Interviewer: The target is an HTH cro/C1-type domain-containing protein from Alphaproteobacteria: MQNKSKSQTTTNPDWLHNSHAGELLLSEFMEPLGMDAAALAKALGVSARQIQAVIDGDADMDADLDLRLARYFRMSEGFFLGLQLDYELLEAKRVLNGELDRIVPRAA

The starting nanobody, numbered sequentially, is: QLQLVESGGGLVQPGGSLRLSCEASGFTLSGYDVGWYRQAPGKQRELVAFITILGLALYADSVKGRFTISRDNAKNTVYLQMNSLRPEDTAIYYCAAHGSPEGPYVSYWGKGTPVTVSS

Predicted complex (target, then binder):
Amino acid sequence: MQNKSKSQTTTNPDWLHNSHAGELLLSEFMEPLGMDAAALAKALGVSARQIQAVIDGDADMDADLDLRLARYFRMSEGFFLGLQLDYELLEAKRVLNGELDRIVPRAA
Amino acid sequence: QLQLVESGGGLVQPGGSLRLSCEASGFTLSGYDVGWYRQAPGKQRELVAFITILGLALYADSVKGRFTISRDNAKNTVYLQMNSLRPEDTAIYYCAAHGSPEGPYVSYWGKGTPVTVSS
């Protein structure tokens, strides 16, 4: 493990980024165990191409894969889907760039 | 200095409670997902609890219902409330912040706080 200094500037509008579900899967589940995509795919009964696409950010985390990962890593079902949900909402908010303010909430 | 500092560990009897804190200094924790991990001697590190930027909390099966993760962005801190502790919860507990605030994915790790559960 390694502590890493982080310097931030206020001039870059993209300096706050979400973690992608695949990035967390790679960095915090696979790498500590020395697993590559082929090893994980074998353990899960899926193709290595699918795993590689997810960790590269080229494919979405889906329910089938979430359930396999949760069983294998003994996490609650929905964990990896939740990471995908957070990513999508935060990224969409960034792209919308305040457009939601034009929508008036329905009165209660 | 940019760091994560865990605190609140110690010796506790089975059935007891501890509250761990993970405080960031030198950077803002609110832009990161935060996980609590543990490692017992001779075992691999395992994720125990995780809280996302939007506040989604997730747990390993072994601690679900006993541990609660929360974040207080005003205090730049993430907590792990550990109840109904068991001897098998004995480990060094680490917090880690994960994110891509400047493009590349980075992880910042604390030094760990030991928790011992024994009678």

Designer: Every structure and binding outcome here is a computer prediction, not a measurement.

Interviewer: Binder Tyr105, in CDR3, rests against target Ser19, Glu23, Leu24 and Ser27. Does Y105F bind more tightly or more loosely?

Designer: More tightly, by prediction, so it becomes the baseline. Phenylalanine keeps those contacts, suggesting that the ring does the work and the hydroxyl is dispensable.

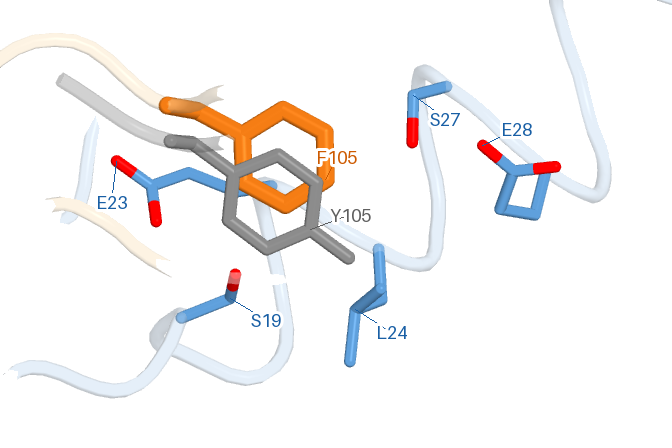
Y105F, with the old side chain gray, the new orange, and target Ser19, Glu23, Leu24 and Ser27 blue. In every panel, a dashed line is a polar contact in that particular model; only those that persist from model to model count as bonds in the text.

Interviewer: In CDR2, Ile53 contacts target Asn18 and Leu90. Does I53P undermine the baseline?

Designer: Yes, predicted binding weakens, and no reliable binding arrangement emerges. Proline may constrain the loop unfavorably.

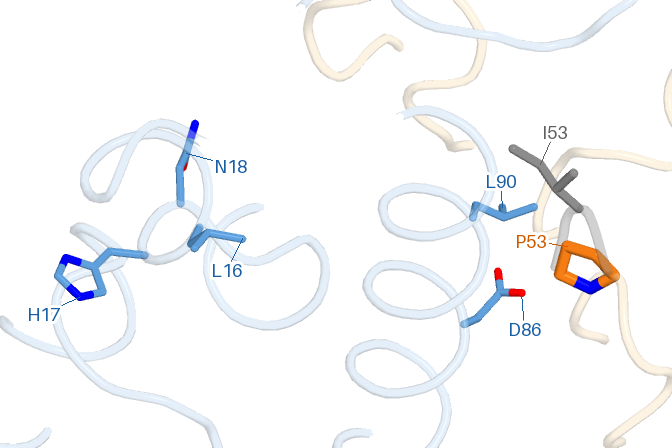
I53P beside target Asn18, Asp86 and Leu90.

Interviewer: CDR3's Ser100 grazes target His17, Asn18, Ser19 and Glu23. Is S100R helpful, harmful or neutral?

Designer: Harmful, as modelled. The mutant's placement is uncertain, so contacts cannot explain why; a long, positively charged side chain may fit poorly here.

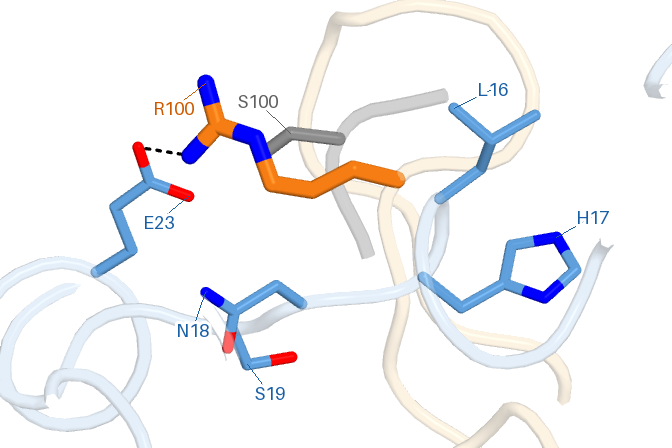
S100R beside target His17, Asn18, Ser19 and Glu23.

Interviewer: CDR2's Thr52 touches and hydrogen-bonds to target Asp86. Can T52S out-bind the baseline?

Designer: No, it is predicted to fall short. Serine keeps both interactions, but the binder shifts and its Gln44 loses a hydrogen bond to the backbone of target Pro32. Threonine's methyl may help steady the arrangement.

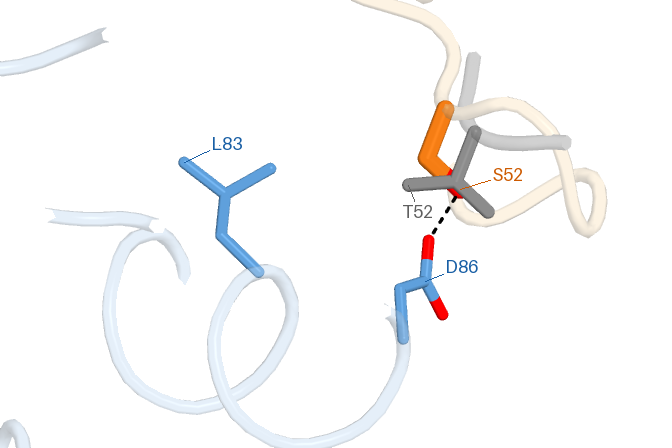
T52S beside target Leu83 and Asp86.

Interviewer: CDR3's Pro101 brushes target His17. Does P101R tighten or loosen binding?

Designer: Neither; predicted binding is similar, so proline stays. Arginine skims target Thr11, His20 and Tyr87, apparently adding little. Binder Tyr37 loses contact with target Glu28, and binder Gln44 its bond to target Pro32.

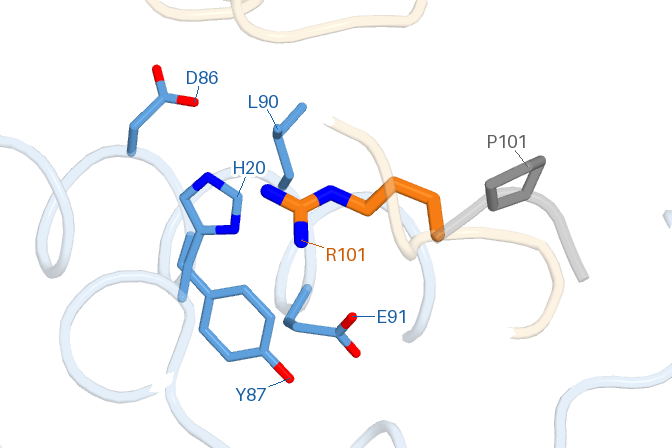
P101R near target His20 and Tyr87, with the old binder laid onto the new pose.

Interviewer: CDR2's Leu56 lies against target Gly82. Does L56F weaken the interface?

Designer: Yes, in the prediction. The ring meets target Leu85 instead, and the binder moves. A rigid aromatic group may not settle over the glycine as leucine does.

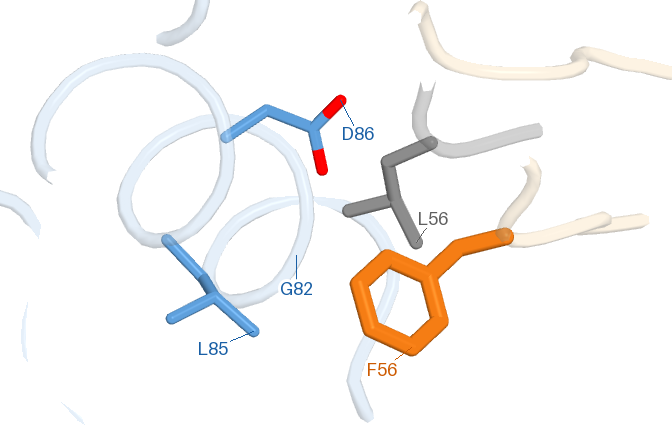
L56F beside target Gly82, Leu85 and Asp86.

Interviewer: CDR1's Gly26 has no lasting target contact. How does G26P rate?

Designer: Neutral, as computed, so glycine stays. Proline makes no lasting contact either, which probably explains the indifference.

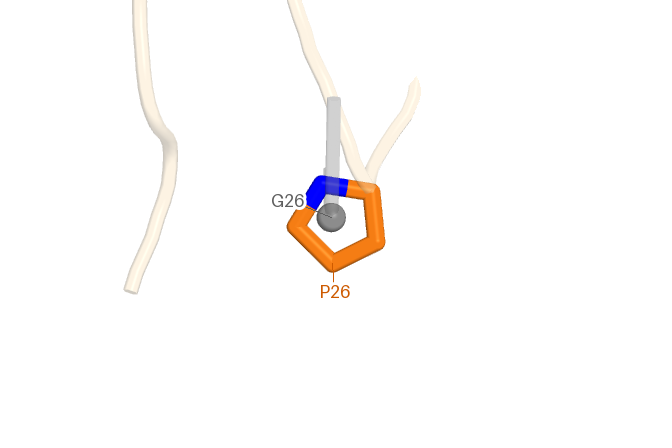
G26P, with no target residue close enough to draw.

Interviewer: CDR2's Leu58 nestles against target Phe79, Gly82 and Leu83. Can L58V beat the baseline?

Designer: No, expected binding is weaker, with no dependable placement. Valine may be too short to fill this hydrophobic patch.

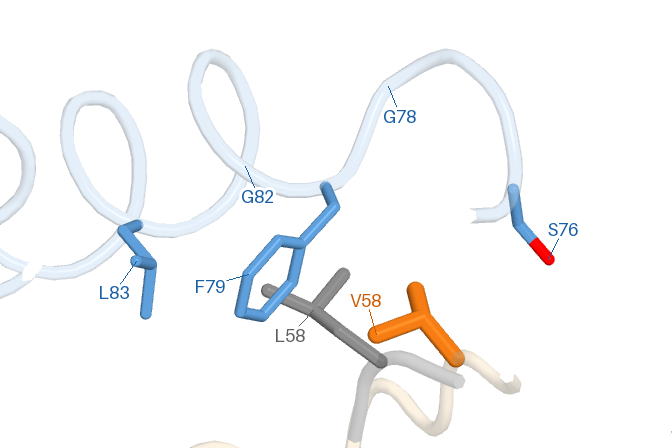
L58V beside target Phe79, Gly82 and Leu83.

Interviewer: CDR2's Leu54 touches target Asp86 and Leu89, and its backbone hydrogen-bonds to that aspartate. Is L54I tighter or looser?

Designer: Looser, by prediction. Isoleucine contacts target Leu85 and Leu89, but the backbone bond disappears. The binder shifts, its Thr52 losing the bond to target Asp86 and its Leu56 leaving target Gly82. Branching close to the backbone may disturb the whole loop.

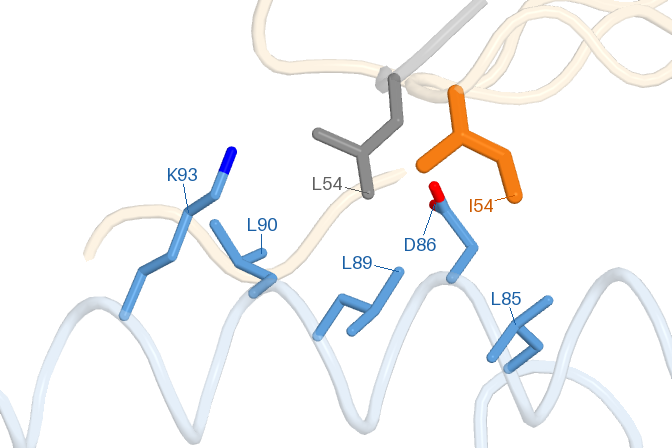
L54I beside target Leu85, Asp86 and Leu89.

Interviewer: Binder Ser100 lightly touches target His17, Asn18, Ser19 and Glu23. Does S100Y undercut the baseline?

Designer: No, it keeps pace in the prediction, though serine stays. The binder shifts and tyrosine lies against target His20 and Tyr87. Bulk seems tolerable here, but new contacts need not bring a gain.

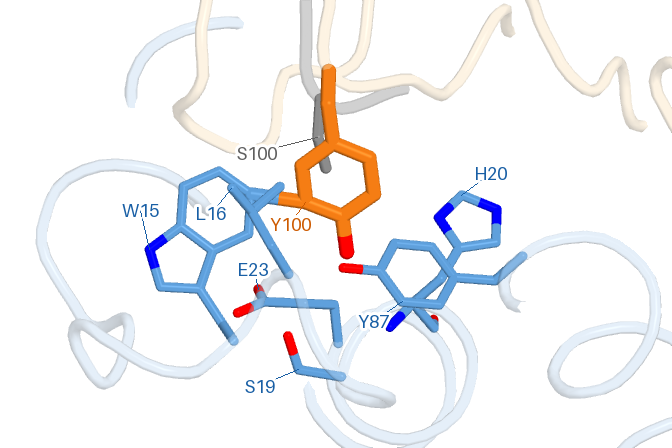
S100Y near target His20 and Tyr87, with the old binder laid onto the new pose.

Interviewer: Binder Leu54 sits against target Asp86 and Leu89. Does L54F help, hurt or do neither?

Designer: It hurts predicted binding and leaves the placement unresolved. Since isoleucine also loses, leucine's shape probably matters beyond its hydrophobicity.

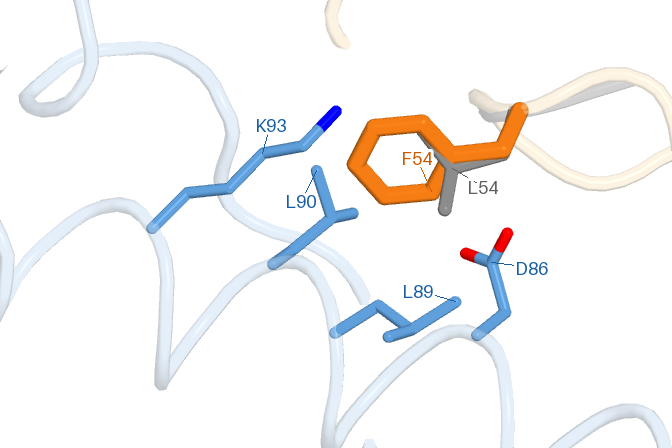
L54F laid onto the earlier pose, near target Asp86 and Leu89.

Interviewer: Binder Thr52 hydrogen-bonds to target Asp86. Can T52N outdo the baseline?

Designer: No, it is predicted to fall far short, with no trustworthy arrangement. Serine's smaller loss suggests that a compact hydroxyl suits this aspartate better than a longer amide.

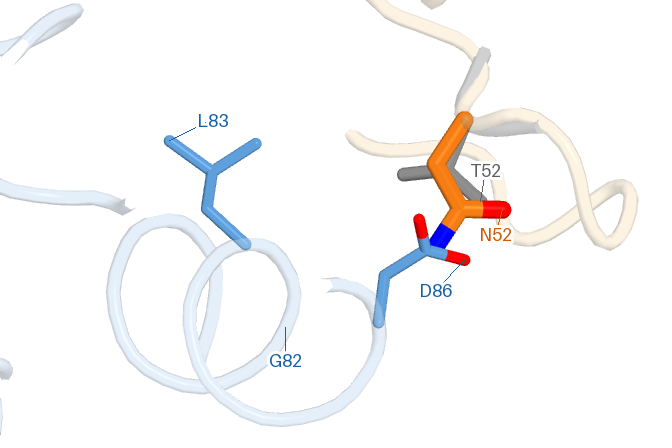
T52N laid onto the earlier pose, near target Gly82, Leu83 and Asp86.

Interviewer: Binder Leu56 covers target Gly82. Does L56R bind more tightly or more loosely?

Designer: More tightly, as modelled, and it joins the baseline. Arginine lies along target Gly82, Leu85 and Asp86, forming a salt bridge with the aspartate. The binder shifts: its Tyr37 gains a hydrogen bond to target Glu28, its Asp33 no longer sits near the like-charged target Asp86, and its Gln44 leaves target Pro32 and Leu33. Flexibility and positive charge probably supply what phenylalanine cannot.

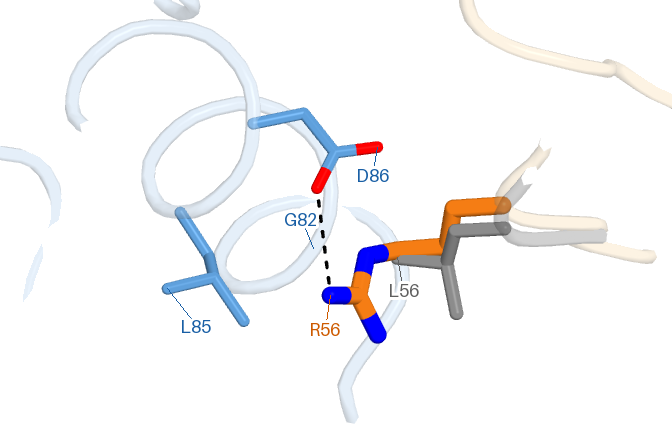
L56R beside target Gly82, Leu85 and Asp86.

Interviewer: Binder Ile53 now just brushes target Leu90. Does I53Y undermine the baseline?

Designer: Yes, predicted binding drops sharply. Tyrosine also only grazes that leucine, but the binder moves. Its Asp61 gains contact with target Arg74, while its Tyr37 loses the bond to target Glu28 and its Phe50 leaves target Leu24. Like proline, tyrosine may upset how CDR2 sits.

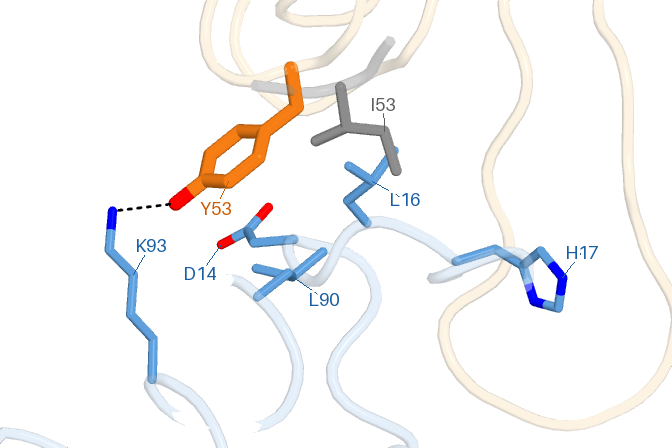
I53Y beside target His17, Leu90 and Lys93.

Interviewer: CDR1's Tyr32 makes no consistent target contact. How does Y32Q rate?

Designer: It helps, by prediction, and enters the baseline. The binder shifts, bringing both its Gln32 and Pro101 against target Trp15. The slimmer side chain may make room for that large ring.

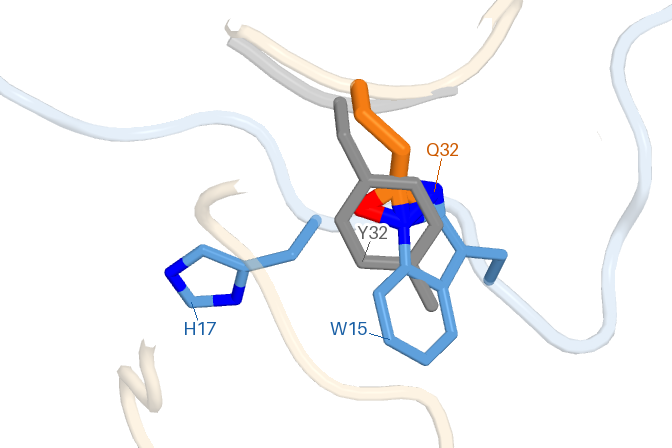
Y32Q beside target Trp15 and His17.

Interviewer: Binder Ser100 now skims target Trp15 and His17. Can S100T out-bind the baseline?

Designer: No, the prediction is a tie, so serine stays. Threonine forms a hydrogen bond with target His17, backbone to backbone, which may merely replace bonds to water.

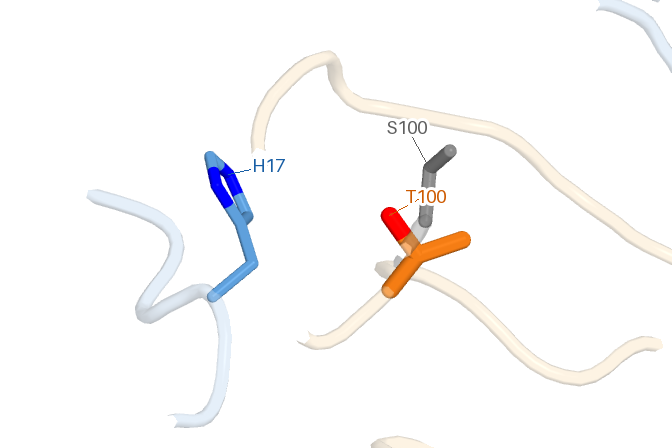
S100T near target His17, with the old binder laid onto the new pose.

Interviewer: CDR1's Leu29 has no stable target contact. Is L29I tighter or looser?

Designer: Neither, as computed, and leucine remains. Isoleucine also lacks a stable contact. Binder Pro101 loses its contact with target Trp15, suggesting that this contact alone matters little.

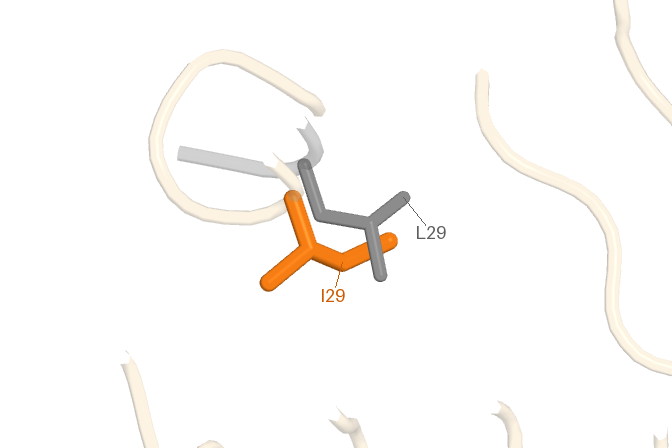
L29I, with no target residue close enough to draw.

Interviewer: CDR3's Gly99 lightly meets target Trp15 and His17. Does G99I set the baseline back?

Designer: No, predicted binding holds level, and glycine stays. Isoleucine finds no lasting target contact, so the glancing ones it replaces probably contribute little.

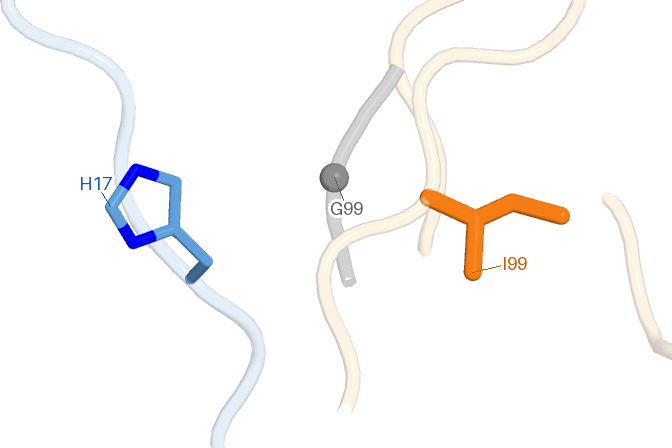
G99I beside target His17.

Interviewer: Which design is best overall?

Designer: The mutant with the replacements Y32Q/L56R/Y105F. It is predicted to bind far better than the starting nanobody, with moderate confidence in its interface. Its sequence is: QLQLVESGGGLVQPGGSLRLSCEASGFTLSGQDVGWYRQAPGKQRELVAFITILGRALYADSVKGRFTISRDNAKNTVYLQMNSLRPEDTAIYYCAAHGSPEGPFVSYWGKGTPVTVSS

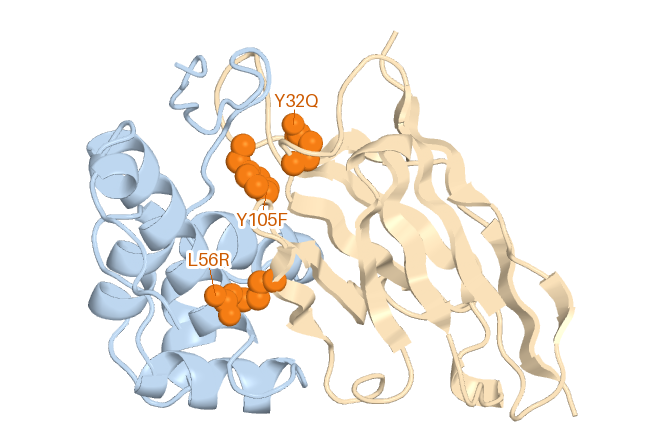
The final complex, with the target pale blue, the binder pale orange and the Y32Q/L56R/Y105F side chains as orange spheres.

Interviewer: What does this target want from a binder?

Designer: The predictions favor a CDR2 fitted around target Asp86, with a compact hydroxyl from Thr52, leucine's shape at 54 and a flexible positive charge from Arg56. Hydrophobic binder residues Leu47, Phe50 and Leu58 cover the patch around target Phe79, while the backbones of binder Tyr59 and Asp61 pair with target Ser76 and Arg74.

They also favor a plain aromatic ring at binder 105 against target Glu23, Leu24 and Ser27, hydrogen-bond donors such as binder Tyr37 and Ser107 facing target Glu28, and glutamine at binder 32 beside target Trp15.

On the binder, they argue against serine or asparagine at 52, proline or tyrosine at 53, isoleucine at 54, phenylalanine at 54 or 56, a shorter side chain at 58 and arginine at 100. In CDR2, even conservative replacements can cost predicted binding.